# Reading a nanobody interface on ribosome hibernation promoting factor

The target was ribosome hibernation promoting factor, a bacterial protein that helps keep idle ribosomes inactive. The binding site lay mainly along a helical stretch near its N-terminus, together with neighbouring loop and strand residues. The binder was a nanobody of 122 residues.

Target sequence: MNLQIQSHDFALTEGLRQHVETRLACALNHGQEVVTRIVVRLADVNGPRGGEDKSCSIEVRIKGAPALVVEDTQSDLYVAVDRASGRIGRTLDRYLARRREAAMPAASQQPSPAEERP

Starting nanobody: QVQLVESGGGLVQAGASLRLSCAASGSIEGINLLGPGWYRQAPGKQRELVAAITIMFGSENYADSVKGRFTISRDRAKNMVYLQMNSLKPEDTAVYYCNFLYLVGGKPRDSWGQGTQVTVSS

Co-folded model of the target and the binder:
Amino acid sequence: MNLQIQSHDFALTEGLRQHVETRLACALNHGQEVVTRIVVRLADVNGPRGGEDKSCSIEVRIKGAPALVVEDTQSDLYVAVDRASGRIGRTLDRYLARRREAAMPAASQQPSPAEERP
Amino acid sequence: QVQLVESGGGLVQAGASLRLSCAASGSIEGINLLGPGWYRQAPGKQRELVAAITIMFGSENYADSVKGRFTISRDRAKNMVYLQMNSLKPEDTAVYYCNFLYLVGGKPRDSWGQGTQVTVSS
């Protein structure tokens, strides 16, 4: 699985690189068979205004499906990474759940099946 | 649950080398290891990253202060992680901790060793 991290208007420190990698490894672990590429874009969106001016965008390319994209903006870049990573992980979980439901057979089984939903 | 034991610390002169080892035991078989790492904490300072492997991406990340001098490696068969520390400086003096980040039932878990002291005299 290929990971690309891009930073805009600041230097990407090794500490921040490691943080991104760790958070994504946690969030995307169970999607390894379907995820082909990840692009993370880190930026300072509004600079002089202060407040929520650090953004993290995560794009996940999936084999045979449209890419998943999330973005989060915070006053702290590490927090933006944490929140975006959590969101992309939940988005992937919903995709896998829908894929699983679409593959379930339409059989005349028990009226109240014990369905597993993520 | 993974138990970690560090070894290889000691007192050395500036310019010397040390090799730290981290032995992992417990329920190792079948854990979903995300990445082993080495961290250090000097007195009165926060614990900081020294070196880490992110297995999913096949990457090694080093603190700027140790790049070119320290090398992390692992022996998967022996469940060992190493930190080769060359050209040691007094500022490398700290307690060094091994960390394993892994998943149990999809949830991230950390295991930390008790630490090993490295002291570098001038």
């Amino acid at each position: 699985m290929n990971l690309q991290i891009q930073s805009h208007d600041f230097a990407l420190t090794e500490g921040l690189r490691q943080h991104v990698e760790t958070r994504l490894a946690c969030a995307l672990n169970h999607g390894q068979e379907v995820v082909t590429r990840i692009v993370v874009r880190l930026a300072d969106v509004n600079g002089p205004r202060g407040g929520e001016d650090k953004s993290c965008s995560i794009e996940v390319r999936i084999k045979g499906a449209p890419a998943l994209v999330v973005e989060d903006t915070q006053s702290d870049l590490y927090v933006a990474v944490d929140r975006a990573s959590g969101r992309i992980g939940r988005t992937l979980d919903r995709y896998l759940a829908r894929r699983r439901e679409a593959a379930m057979p339409a059989a005349s089984q028990q009226p109240s099946p014990a369905e597993e939903r993520p | 649950q993974v138990q970690l034991v560090e070894s290889g610390g000691g007192l050395v002169q500036a310019g010397a080398s040390l090799r730290l080892s981290c032995a992992a035991s417990g329920s190792i078989e079948g854990i979903n290891l995300l990445g082993p790492g080495w961290y250090r904490q000097a007195p009165g300072k926060q614990r900081e990253l020294v070196a880490a492997i992110t297995i999913m991406f096949g990457s090694e990340n080093y603190a700027d202060s140790v790049k070119g001098r320290f090398t992390i490696s692992r022996d998967r068969a022996k469940n060992m992680v190493y930190l080769q520390m060359n050209s040691l400086k007094p500022e490398d003096t700290a307690v060094y901790y091994c960390n394993f980040l892994y998943l149990v039932g999809g949830k991230p878990r950390d295991s930390w060793g008790q630490g090993t002291q490295v002291t570098v005299s001038s």

Residues were numbered sequentially along each chain, without an antibody numbering scheme. All structures and binding outcomes here were computed, not measured. Each design made one substitution in the current lead, which at first was the starting nanobody.

## CDR2 and the target's nonpolar patch

The first design made the substitution F57L in CDR2. The phenylalanine had packed against target M1, L3, E21, L24 and I38, a mostly nonpolar patch where helix and strands met. According to the prediction, the variant bound far worse than the current lead. No reliable bound arrangement emerged. Leucine was still hydrophobic, but probably lacked the reach and flat face needed to cover the patch.

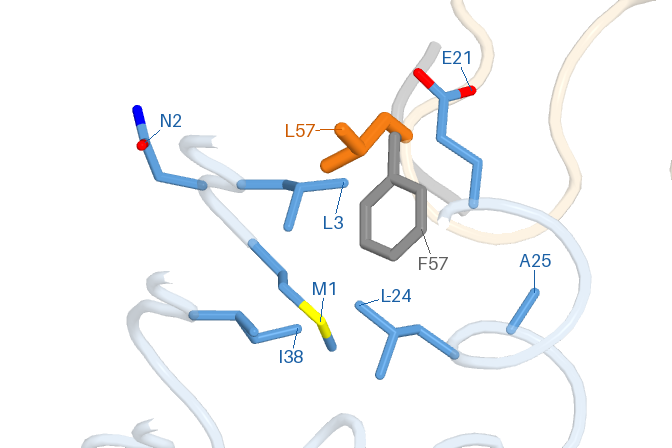
F57L laid onto the earlier design's pose near target M1, L3, E21, L24 and I38, with the old side chain gray, the new one orange and target residues blue. Throughout, dashed lines are the polar contacts of just the one model drawn; the description keeps to bonds found in a majority of the models.

F57W placed a larger aromatic ring against the same patch. Following this substitution, the target was expected to be bound less well than by the current lead. Tryptophan kept the phenylalanine's partners, reached target A25 and hydrogen-bonded to the backbone of target E21, but binder A52 lost its packing on target Q18. The bulkier ring may have disturbed the neighbouring fit, so extra contacts did not guarantee a better interface.

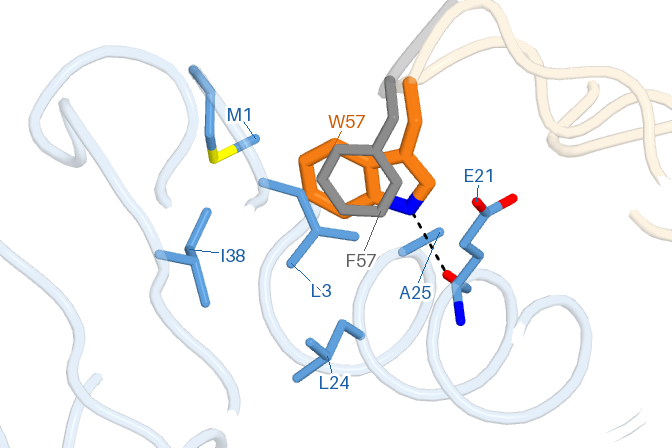
F57W with target M1, L3, E21, L24, A25 and I38.

M56S changed the adjacent CDR2 residue, a methionine that had rested on target M1, A25, N29 and Q32. As a result, predicted affinity fell sharply. The complex could not be modelled with confidence. A long, flexible methionine could mould itself to an uneven surface, whereas a short, polar serine presumably left that surface uncovered.

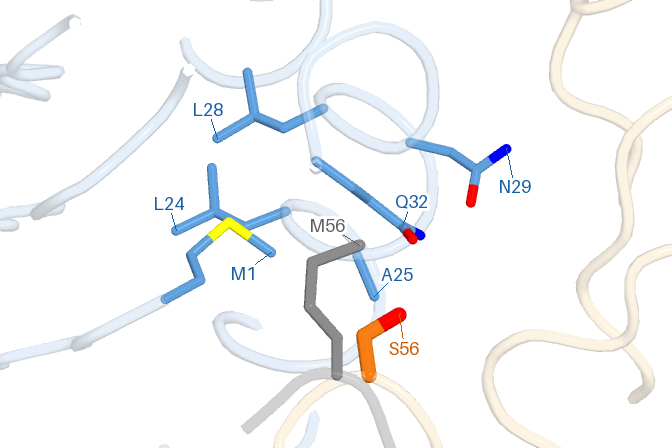
M56S with target M1, A25, N29 and Q32 among the residues drawn.

## CDR2 and CDR1 along the helix

S59K replaced a CDR2 serine that had hydrogen-bonded to target E21. Relative to the current lead, it was likely very detrimental to binding. The lysine packed against E21 but formed neither a hydrogen bond nor a salt bridge with it, while binder F57 gained contact with target A25. A compact hydroxyl apparently served this glutamate better than a long chain carrying the opposite charge.

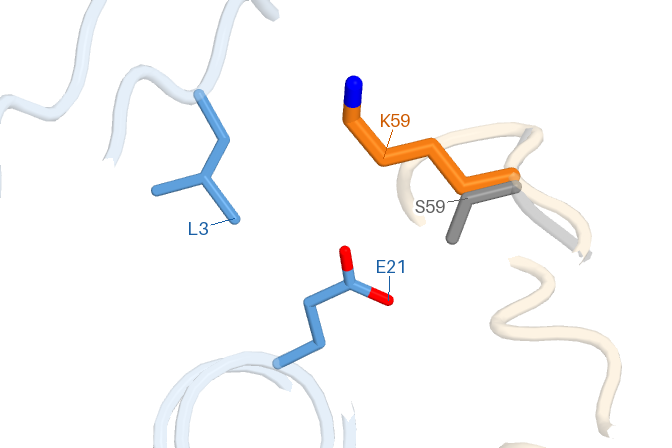
S59K with target L3 and E21.

L34G removed a CDR1 side chain that had packed on target C26. Checked in silico, it looked like a major downgrade. The glycine only grazed target T22 and A25. Binder L33 and P108 picked up packing on target N29 and C26 respectively, but binder N32 lost its hydrogen bond to N29. The loss of nonpolar cover, perhaps with a looser loop, seemed to outweigh those new contacts.

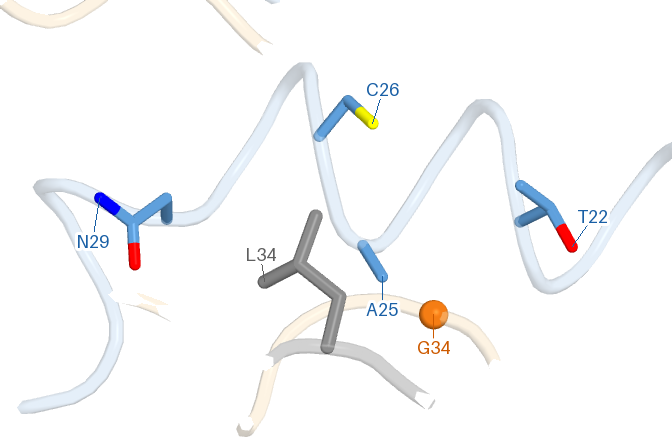
L34G with target T22, A25, C26 and N29.

A52Y enlarged a CDR2 alanine that had sat against target Q18. The prediction had this variant binding far more weakly than the current lead. The tyrosine packed on Q18 and hydrogen-bonded to its backbone. Binder Y39 also gained a hydrogen bond to Q18, while binder N61 lost its own. The ring had probably crowded a closely fitted polar network.

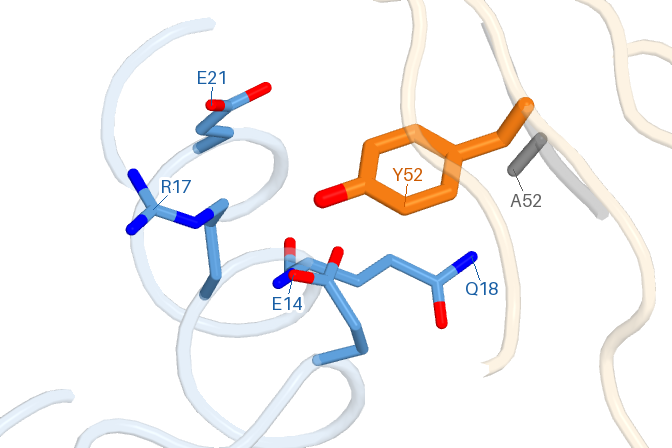
A52Y with target E14, R17, Q18 and E21.

S59R returned to the serine that had hydrogen-bonded to target E21. With this substitution, the target was predicted to be held less tightly than by the current lead. Arginine packed on E21 and did form a salt bridge, but it also brought positive charge close to target R17. The bridge may explain why it cost less than lysine, although neither long, basic residue matched serine.

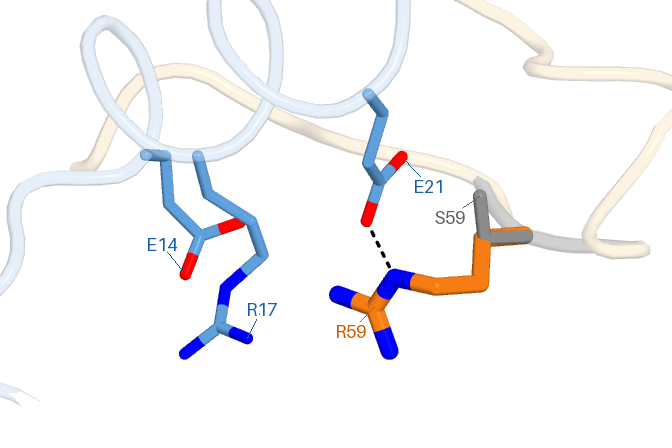
S59R with target E14, R17 and E21.

T54F replaced a CDR2 threonine that had hydrogen-bonded to target Q18 and E21 and packed against the latter. Computed affinity dropped steeply as a result. No dependable pose was found. Phenylalanine had no hydroxyl to offer these polar partners, and its ring was probably too large for the space.

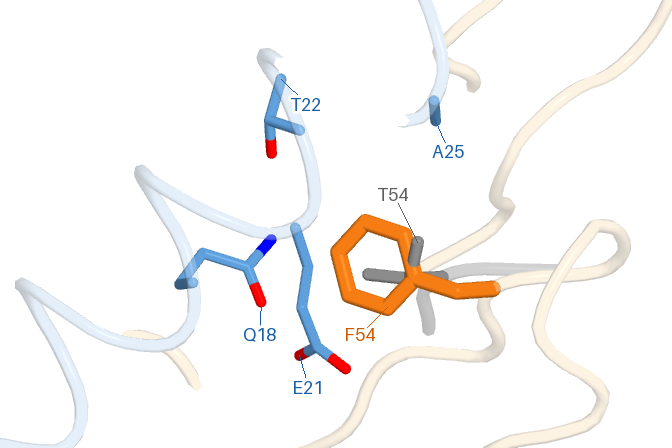
T54F with target Q18, E21, T22 and A25.

## The nonpolar patch and the CDR3 contacts

F57H put an imidazole where phenylalanine had covered target M1, L3, E21, L24 and I38. It was likely to be highly damaging to binding compared with the current lead. The variant could not be placed convincingly on the target. Histidine was aromatic but smaller and more polar, which suggested that the patch needed a hydrophobic ring of the right size.

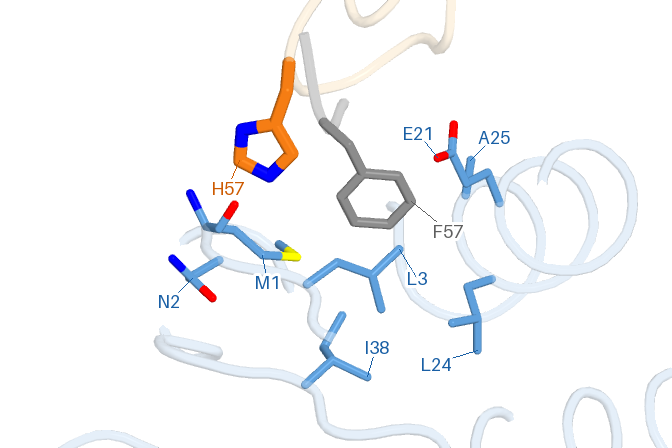
F57H laid onto the earlier design's pose near target M1, L3, E21, L24 and I38.

L101I exchanged a CDR3 leucine, which had packed on target T22, for its isomer. On computational checking, it looked like an upgrade, and it became the current lead. Isoleucine packed on the same threonine, so the contacts did not explain the gain. Branching closer to the backbone may have improved the fit or steadied the base of the loop.

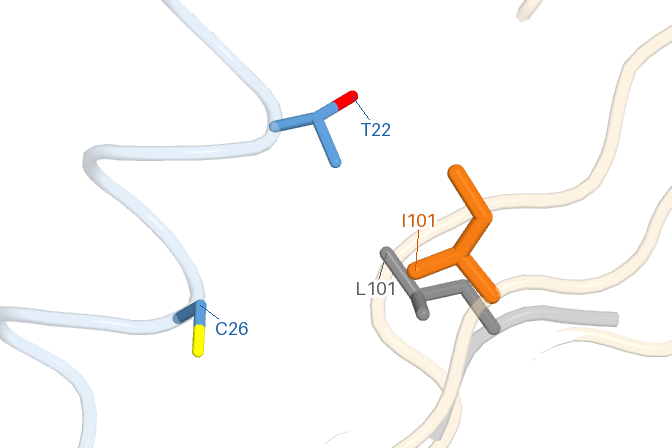
L101I with target T22 and C26.

G106N added a side chain to a CDR3 glycine that had only brushed target H30. According to the prediction, the variant bound about as well as the current lead, which kept its glycine. The asparagine also made just glancing contact with H30. This position seemed peripheral enough to accept a small polar group without benefiting from it.

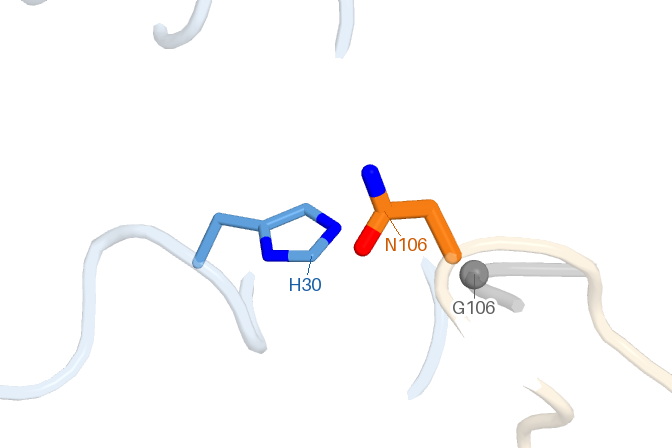
G106N with target H30.

## The CDR2 and CDR1 side of the interface

F57L was next made in the lead carrying I101, again replacing the ring that had lain on target M1, L3, E21, L24 and I38. Following the change, the target was expected to be bound much more weakly than by the current lead. Once more, no trustworthy pose appeared. The gain in CDR3 evidently could not make up for poorer coverage of this patch.

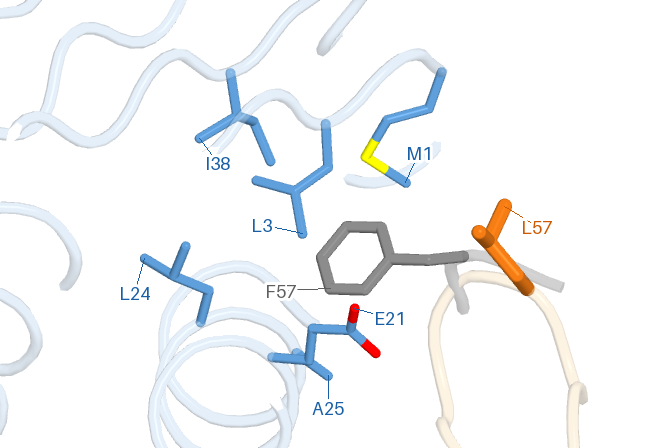
F57L with target M1, L3, E21, L24, A25 and I38.

A52S added a hydroxyl to the alanine that had packed on target Q18. As a result, modelled affinity decreased greatly. The complex had no confident arrangement, leaving the cause uncertain. Taken with the tyrosine result, this suggested a snug position with little tolerance for added bulk or polarity.

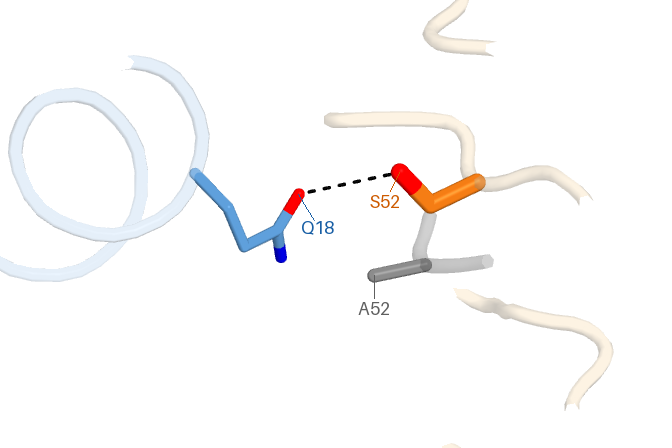
A52S with target Q18.

L33P altered a CDR1 leucine that had made no consistent contact with the target. It was likely detrimental to binding relative to the current lead. Proline made no lasting contact either, so the contacts offered no explanation. Its constrained backbone might have reshaped the loop that presented binder N32 and L34.

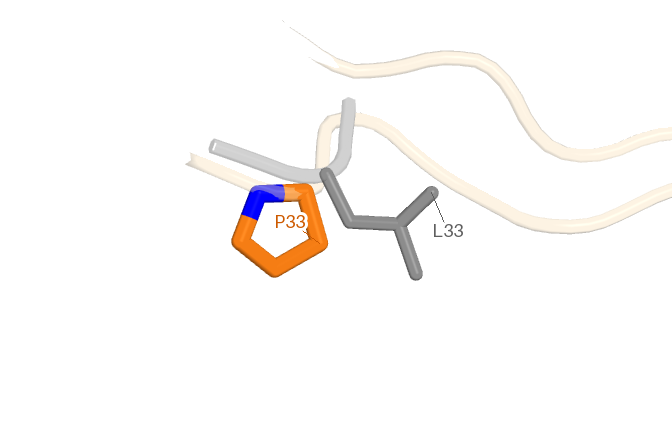
L33P, with no target residue close enough to be drawn.

## CDR3 beside target R23 and C26

P108E replaced a CDR3 proline that had only skimmed target C26. Checked in silico, it looked like an improvement, and it became the current lead, with I101 retained. The glutamate formed a salt bridge with target R23 and packed against C26. Its length probably let it do both jobs, with the methylene groups lying on the cysteine while the carboxylate met the arginine.

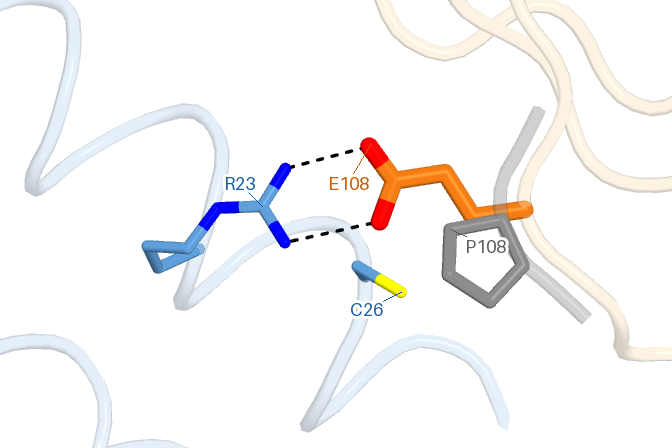
P108E with target R23 and C26.

## Around target Q18 and H30

A52T put a branched side chain in place of the alanine next to target Q18. The variant was predicted to bind far worse than the current lead. It yielded no credible pose. Like serine and tyrosine, threonine was larger than alanine and carried a hydroxyl, so the effects of crowding and polarity could not be separated.

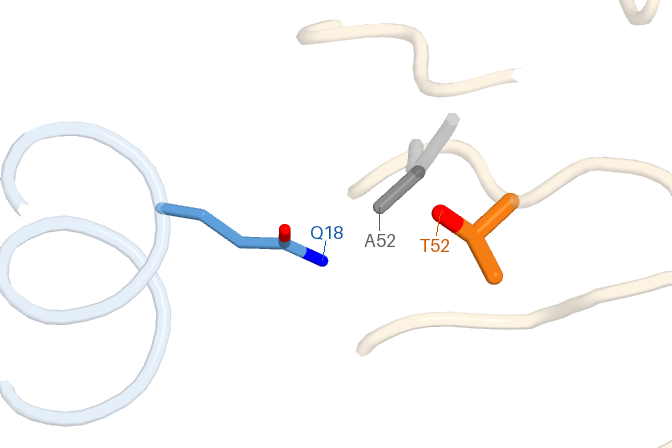
A52T with target Q18.

N61Y replaced a CDR2 asparagine that had packed on target R17 and hydrogen-bonded to target Q18 and E21. After this substitution, the target was expected to be bound far less well than by the current lead. The modelling did not settle on a reliable complex. A compact amide could both donate and accept hydrogen bonds here, whereas tyrosine presumably held its hydroxyl too far out to take over.

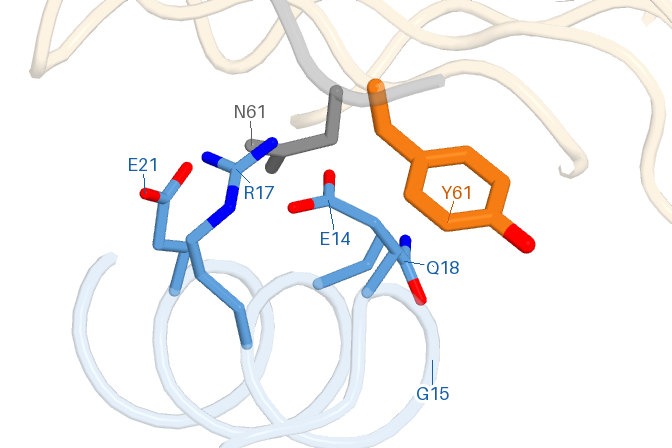
N61Y with target E14, G15, R17, Q18 and E21.

G106N was then made in the lead carrying I101 and E108, where the glycine still made only light contact with target H30. Predicted affinity held about level, and the substitution was not carried forward. This time the asparagine packed on H30 and hydrogen-bonded to it. An exposed bond of this kind may have done little more than replace bonds to water.

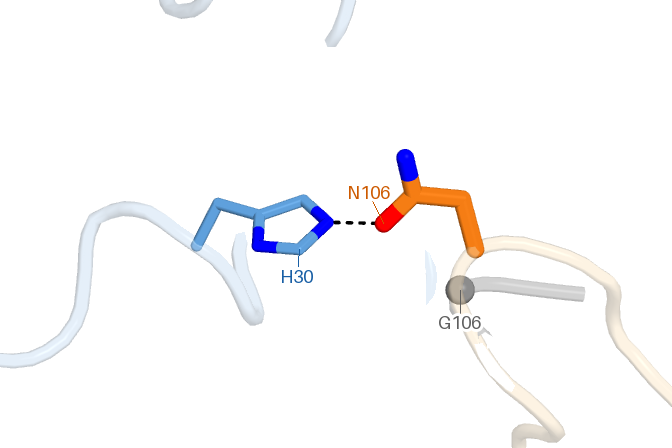
G106N with target H30.

## The whole interface

The best design overall carried L101I and P108E, both in CDR3. It was predicted to bind far better than the starting nanobody, and its interface was modelled with confidence.

Final nanobody: QVQLVESGGGLVQAGASLRLSCAASGSIEGINLLGPGWYRQAPGKQRELVAAITIMFGSENYADSVKGRFTISRDRAKNMVYLQMNSLKPEDTAVYYCNFIYLVGGKERDSWGQGTQVTVSS

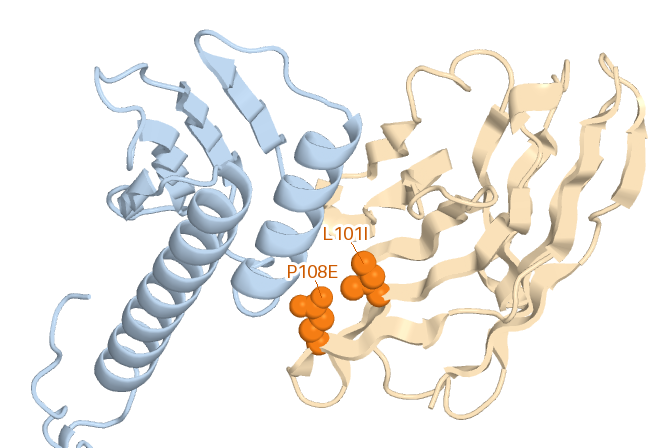
The whole final complex, with the target pale blue, the binder pale orange and the side chains that differ from the start shown as orange spheres.

The predictions favored well-fitted hydrophobic cover at several points. Binder position 57 needed phenylalanine over the patch formed by target M1, L3, L24 and I38, where leucine, histidine and tryptophan all did worse. Beside it, binder M56 supplied a long nonpolar chain, and binder L34 covered target C26.

Around target Q18 and E21, the predictions favored compact side chains: binder T54, S59 and N61 for hydrogen bonding, and A52 for close packing. In CDR3 they favored isoleucine at 101 against target T22 and glutamate at 108 beside target R23, while 106 accepted glycine or asparagine. Binder N32 and L103 on target N29, and the salt bridge from binder K67 to target E14, persisted in the final model but were never varied.

The changes to avoid, on these predictions, were large rings at binder positions 52, 54 and 61, even a small hydroxyl group at 52, long basic side chains at 59, proline at 33, and trimming the hydrophobic side chains at 34, 56 and 57.